Mutating a minibinder against a DUF3806 domain

The target is a DUF3806 domain-containing protein from Bacillales.

Target sequence: MLVSPNEKIIHDNCETAIEYGKSFHKNLDYSETSITEVEEILDYYSKELNPGWIKSVIRTITRRKPTTNQLQSMALIWGVYLGEVIRNHNLDRCNWYVENVFGDGEVLHLQVGSVKAFPIDKVYKRLMNGPEDNILSFYDVIKYNVLEKESHS

Starting binder: EFLFFPEKIKKKSKDKIIREFRAGSNTYYFIFKKDGSIEFYDSKYDAAYDVTLAQAEELIDKLLSDEEKSDSASAKSNVSEFAKAFKLLKR

All structures and binding outcomes here are computed predictions, and none has been tested by experiment.

How would Ser43 to Ile with Ala47 to Tyr change the interaction with the target? It is predicted to weaken it greatly. Loop residue 43 keeps its backbone hydrogen bond to the target's Lys125. On strand 5, Ala47 only grazes the target, whereas Tyr reaches the target's hydrophobic Val115, Ala117, Phe138, Val141 and Ile142. But the binder moves, and its Lys16 loses a salt bridge to the target's Glu99. The ring may be too bulky, though Ile43 could share the blame. The starting design remains the parent.

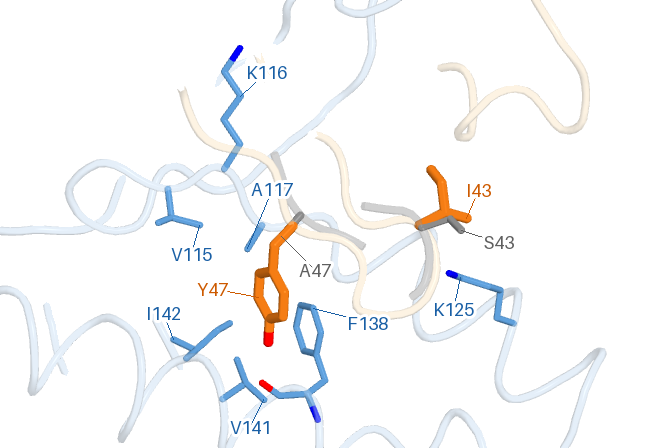
Ala47 to Tyr and Ser43 to Ile, with old side chains in gray, new ones in orange, and target residues including Val115, Lys125 and Phe138 in blue. These views use one predicted model apiece and draw its polar contacts as dashes; the text follows the consensus of the predictions, so the two can differ.

Does Lys8 to Glu with Ala48 to Leu compromise recognition of the target? Yes, predicted recognition suffers badly. Loop residue 8 loses a faint contact with the target's Asp104. Leu48 keeps alanine's backbone pairing with the target's Lys116 and its contact with Phe118, but now presses against Lys116 too. The binder shifts and its Glu39 stops packing against that lysine, suggesting crowding beside the paired strands.

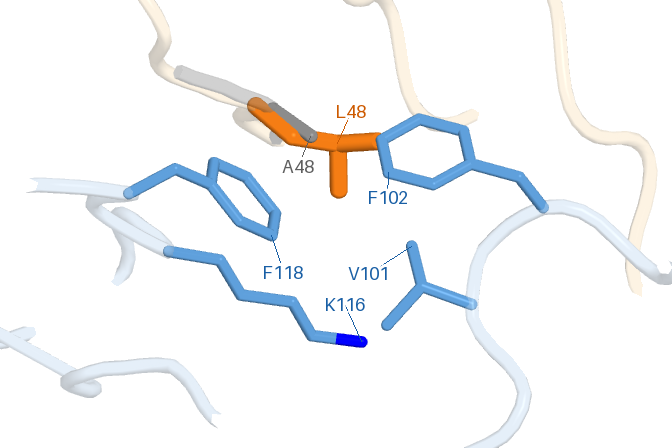
Ala48 to Leu near the target's Phe102, Lys116 and Phe118.

Would Ile18 to Leu with Lys90 to Glu be a step backward for this binder? No, in the prediction it is more like standing still. On strand 2, either Ile or Leu offers a hydrophobic surface to the target's Phe102, while loop residue 90 has no lasting contact in either form. The binder settles differently without a clear gain, so the parent stays.

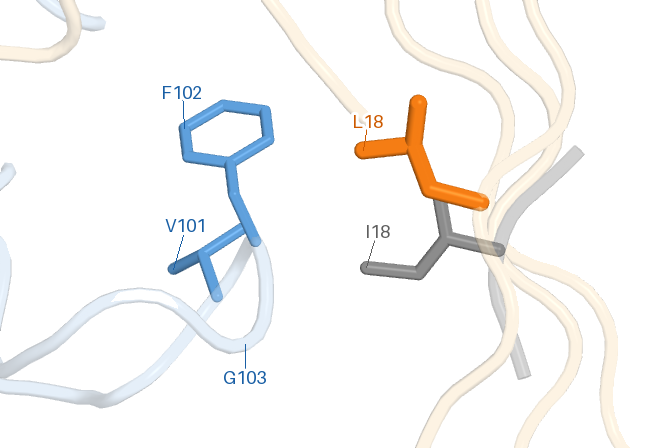
Ile18 to Leu beside the target's Val101, Phe102 and Gly103.

How would Glu39 to Thr with Lys87 to Arg affect the interaction? It is expected to weaken it. Glu39, on strand 4, forms a salt bridge with the target's Lys116, while the short, neutral Thr merely brushes the target's Val101. Helix residue 87 stays out of the interface. The binder's Ile18 and Tyr29 also slip off the target's Phe102, so the cost may extend beyond the lost bridge.

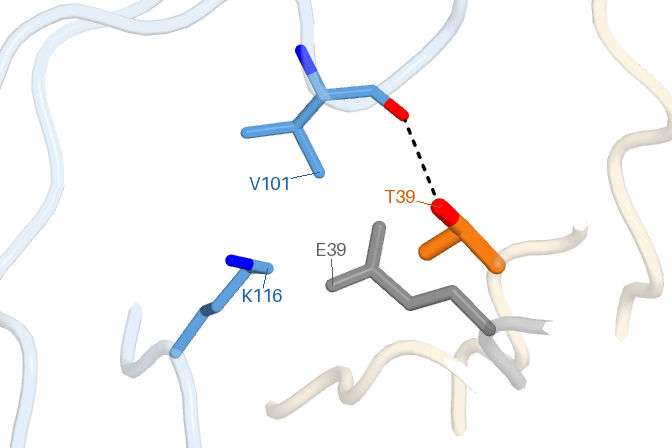
Glu39 to Thr near the target's Val101 and Lys116.

Do Glu39 to Asn and Lys44 to His compromise recognition? Yes, severely, according to the prediction. The mutant cannot be placed reliably on the target, so its contacts are unknown. Asn lacks the charge and reach of Glu39, while His replaces a loop lysine that lightly touches the target's Lys122 and Lys125. Either mutation could be responsible.

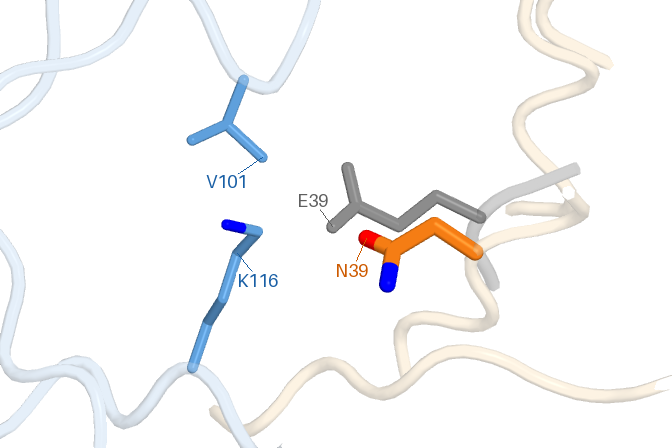
Glu39 to Asn with the target's Val101 and Lys116.

Would Glu1 to Ala with Val79 to Leu set the binder back? No, predicted binding is about the same. Neither the first residue nor position 79, in helix 2, holds a steady contact with the target before or after, which probably explains the indifference despite some movement of the binder. The parent is kept.

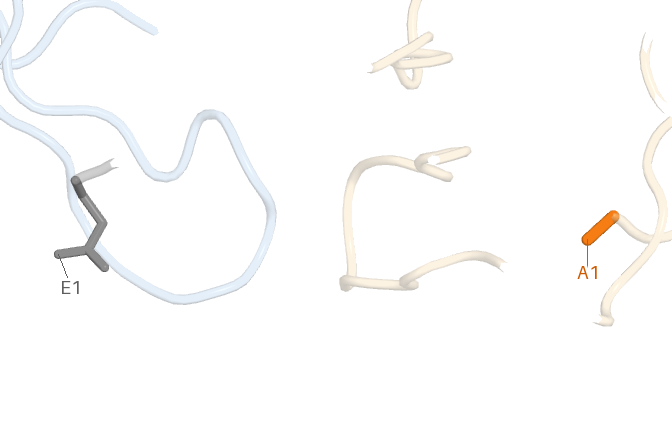
Glu1 to Ala, with the old binder laid onto the new pose and no target residue close enough to draw.

How would Lys11 to Tyr with Asp50 to Pro change the interaction? It is predicted to strengthen it. Neither original residue engages the target steadily. Now Tyr11, on strand 1, lies against the target's Gly103, and Pro50, on strand 5, rests against its Ser114. As the binder shifts, its Lys10 gains a hydrogen bond to the backbone of the target's Phe102 and a salt bridge with Asp104. Glycine leaves room for a flat ring and proline may steady the strand's end, but their contributions cannot be separated. This mutant becomes the parent.

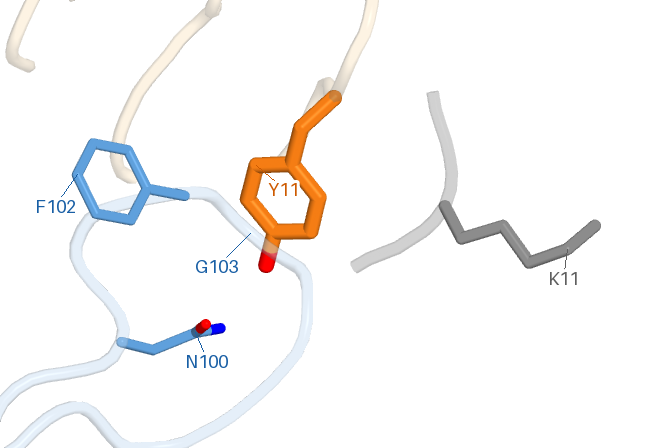
Lys11 to Tyr near the target's Asn100, Phe102 and Gly103, with the old binder laid onto the new pose.

Does Glu39 to Gly with Asp46 to Ser compromise recognition? Yes, modelled recognition declines. Gly39 gives up the salt bridge to the target's Lys116. On strand 5, Asp46 bridges the target's Lys122 and Lys125, despite lying near its negative Asp121. Ser keeps the backbone pairing with the target's Phe118 and hydrogen bonds to Asp121 and Lys125, but these neutral bonds apparently do not repay the lost charge pairs.

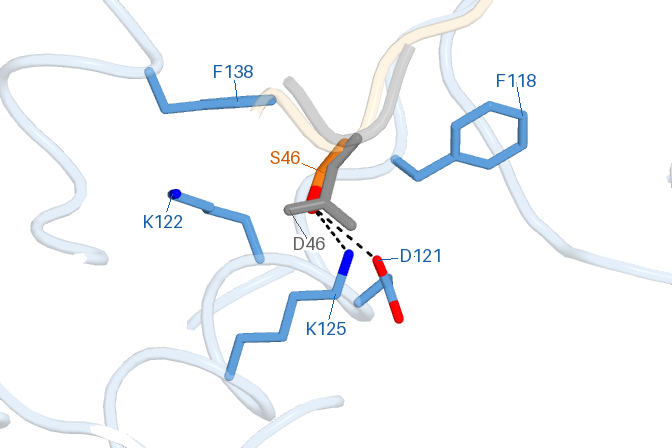
Asp46 to Ser among the target's Phe118, Asp121, Lys122 and Lys125.

Would Glu39 to Asp with Ala48 to Tyr be a step backward? Yes, predicted binding worsens sharply, and no dependable complex emerges. Asp keeps the charge that pairs with the target's Lys116 but has less reach. Tyr puts a large ring where the binder's backbone meets that same residue. Crowding would fit the Leu48 mutant too, though neither mutation is isolated.

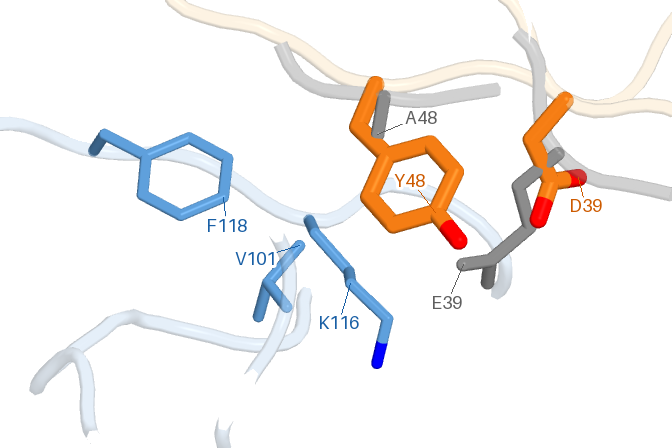
Ala48 to Tyr and Glu39 to Asp near the target's Val101, Lys116 and Phe118.

How would Tyr41 to Trp with Ala48 to Asp alter the interaction? It is expected to weaken it greatly, leaving the binder's placement uncertain. In the parent, Tyr41 on strand 4 sits against the target's Phe102 and Phe118. Trp may overfill that aromatic site, while Asp48 would bring extra bulk and a charge to the closely paired strands.

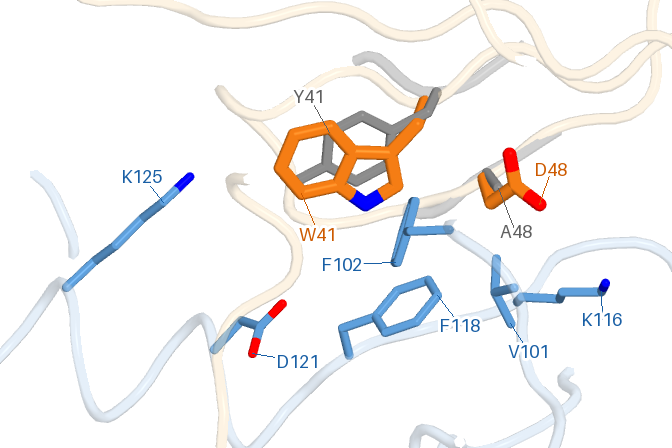
Ala48 to Asp and Tyr41 to Trp near the target's Phe102, Lys116 and Phe118.

Do Tyr45 to Leu and Ala47 to Leu compromise recognition? No, predicted recognition improves. Loop residue 45 gives up its contact with the target's Val141 and only skims Lys122 and Phe138. Leu47, however, nestles against the target's Val115, Ala117 and Ile142, and the binder's Lys44 gains a salt bridge with the target's Asp133. Leucine plausibly fills a hydrophobic hollow that alanine leaves open, without tyrosine's bulk. Both mutations pass into the new parent.

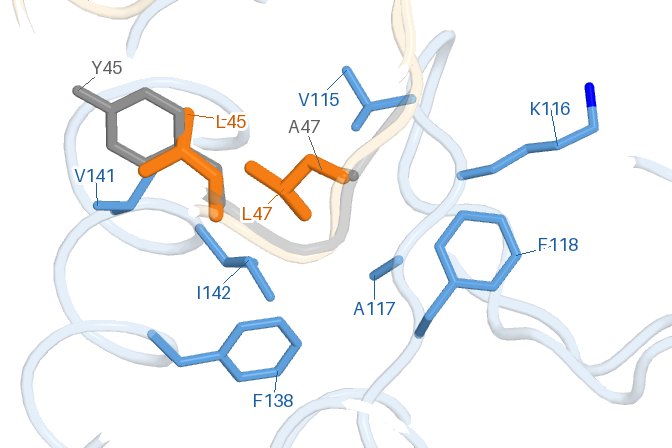
Ala47 to Leu and Tyr45 to Leu near the target's Val115, Ala117, Phe138 and Ile142.

Would Ile31 to Val with Asp46 to Ser be a step backward? Yes, binding is predicted to worsen. On strand 3, residue 31 touches the target only lightly in either form. Ser46 again trades salt bridges with the target's Lys122 and Lys125 for hydrogen bonds. Since Glu39 is intact this time, the repeated decline points more firmly to the value of the negative charge at 46.

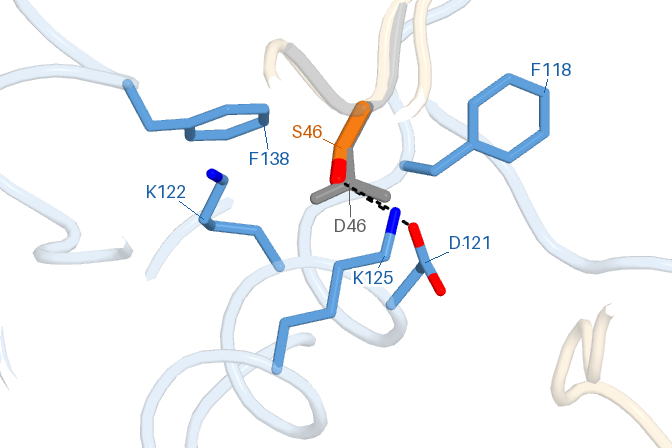
Asp46 to Ser with the target's Asp121, Lys122, Lys125 and Phe138.

How would Tyr41 to Val with Pro50 to Leu change the interaction? The prediction is a weaker one. Val41 still meets the target's Phe102 but no longer reaches Phe118, and Leu50 makes only glancing contact with its Ser114. The binder shifts, losing the Lys10 salt bridge and the Tyr11 contact with the target's Gly103. Valine seems too small to span the aromatic site, though losing proline may also matter.

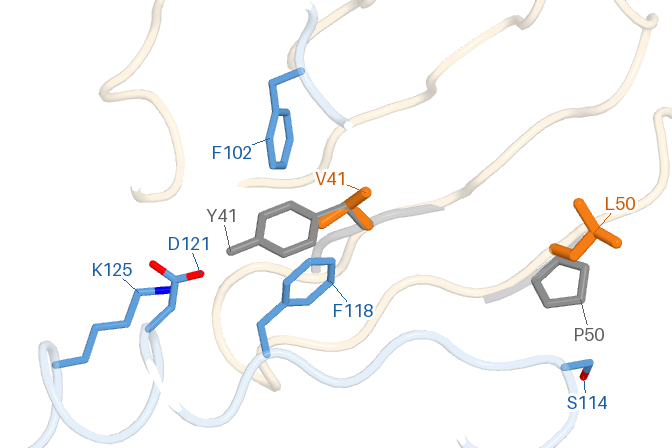
Tyr41 to Val and Pro50 to Leu near the target's Phe102, Ser114 and Phe118.

Does Leu45 to Met with Leu47 to Phe compromise recognition? Yes, computed recognition falls. Met45 gains contact with the target's Val141, and Phe47 adds the target's Phe138 and Val141 to leucine's partners. These wider contacts do not explain the decline. Together with the Tyr47 mutant, the result hints that an aromatic ring fits this hollow less comfortably than leucine.

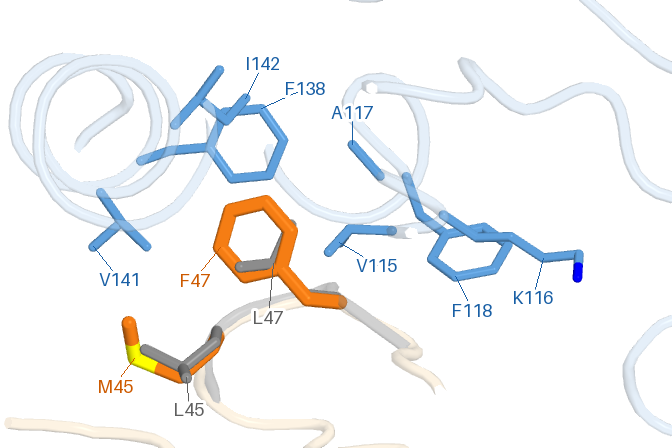
Leu47 to Phe and Leu45 to Met near the target's Val115, Phe138, Val141 and Ile142.

Would Leu47 to Arg with Pro50 to Leu be a step backward? Yes, a large one in the prediction, with no trustworthy bound arrangement. Arg would bring a charge to the hydrophobic hollow around the target's Val115, Ala117 and Ile142, a likely penalty. The loss of proline beside the target's Ser114 may add to it.

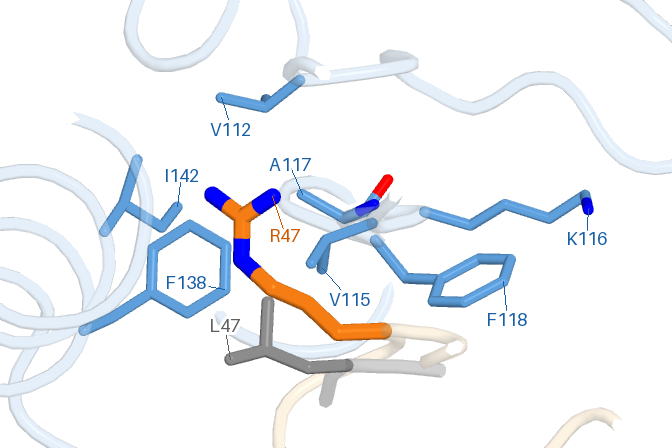
Leu47 to Arg near the target's Val115, Ala117 and Ile142, with the mutant laid onto the earlier design's pose.

How would Ala48 to His with Lys84 to Arg affect the interaction? It is predicted to weaken it greatly, and the mutant finds no reliable position on the target. Lys84, in helix 2, has no steady target contact, so suspicion falls on His48. Alanine fits against the target's Phe118 while its backbone pairs with Lys116, and Leu, Tyr, Asp and His may all be too large there.

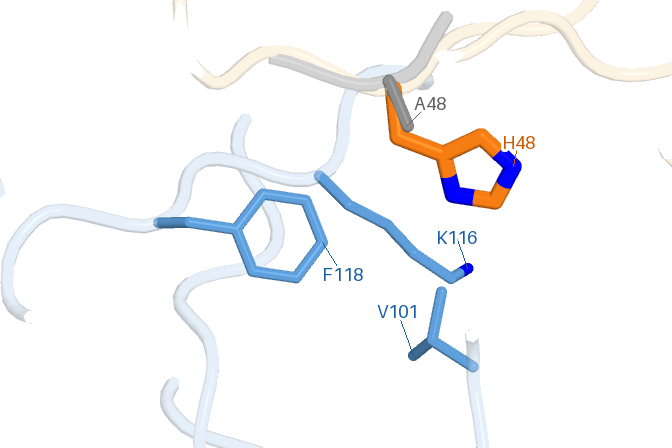
Ala48 to His beside the target's Val101, Lys116 and Phe118.

Do Tyr11 to His and Glu39 to Phe compromise recognition? No, predicted recognition is essentially unaffected. His11 keeps a ring against the target's Gly103 and adds a hydrogen bond to its backbone. Phe39 replaces the salt bridge to the target's Lys116 with nonpolar packing, while the binder's Lys33 gains a bridge to the target's Glu99. The charge at 39 thus seems dispensable when other contacts compensate. The parent stays.

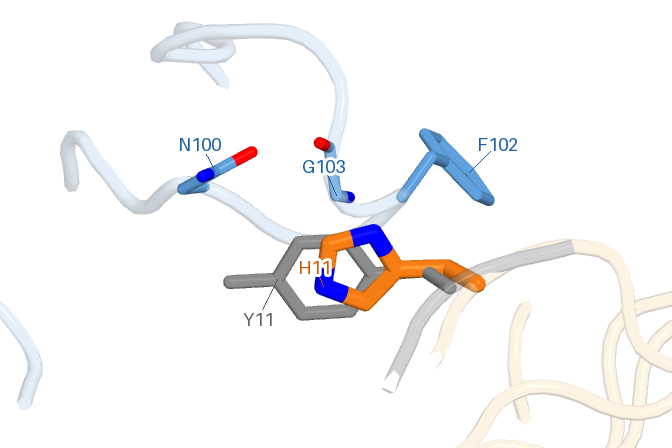
Tyr11 to His near the target's Asn100, Phe102 and Gly103.

The best design overall carries Lys11 to Tyr, Tyr45 to Leu, Ala47 to Leu and Asp50 to Pro. It is predicted to bind far better than the starting design, with a confidently modelled interface.

Final binder: EFLFFPEKIKYKSKDKIIREFRAGSNTYYFIFKKDGSIEFYDSKLDLAYPVTLAQAEELIDKLLSDEEKSDSASAKSNVSEFAKAFKLLKR

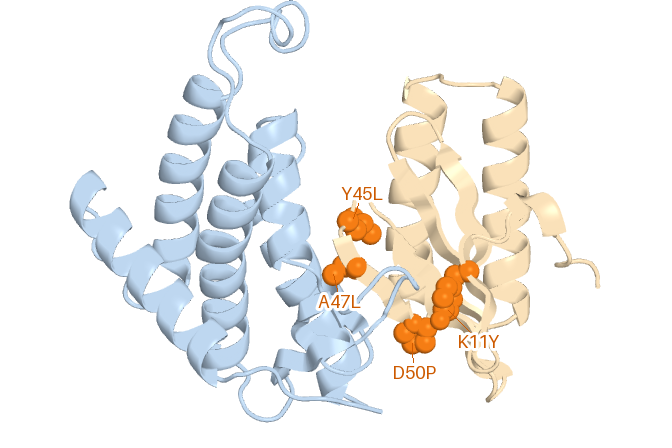
The whole final complex, with the target in pale blue, the binder in pale orange and side chains that differ from the start as orange spheres.

What does this target want from a binder? The predictions favor a strand whose backbone, at binder positions 46 and 48, pairs with the target's Phe118 and Lys116. Along it they favor Asp46 facing the target's Lys122 and Lys125, a medium aliphatic Leu47 in the hollow of Val115, Ala117 and Ile142, a small Ala48, and Pro50 against the target's Ser114.

Beside that strand, they favor Tyr41 spanning the target's Phe102 and Phe118, Ile or Leu at 18 against Phe102, and a ring at 11 over the target's Gly103. Position 39 appears to need enough reach to engage the target's Lys116, as Glu or Phe does. The binder's Lys10, Lys16 and Lys44 add salt bridges to the target's Asp104, Glu99 and Asp133, respectively.

The predictions argue against anything larger than alanine at 48, aromatic or positive side chains at 47, losing the charge at 46, short residues at 39, and Trp or Val at 41. Because mutations come in pairs, these preferences are inferences, firmest where different mutants agree, as at 46 and 48.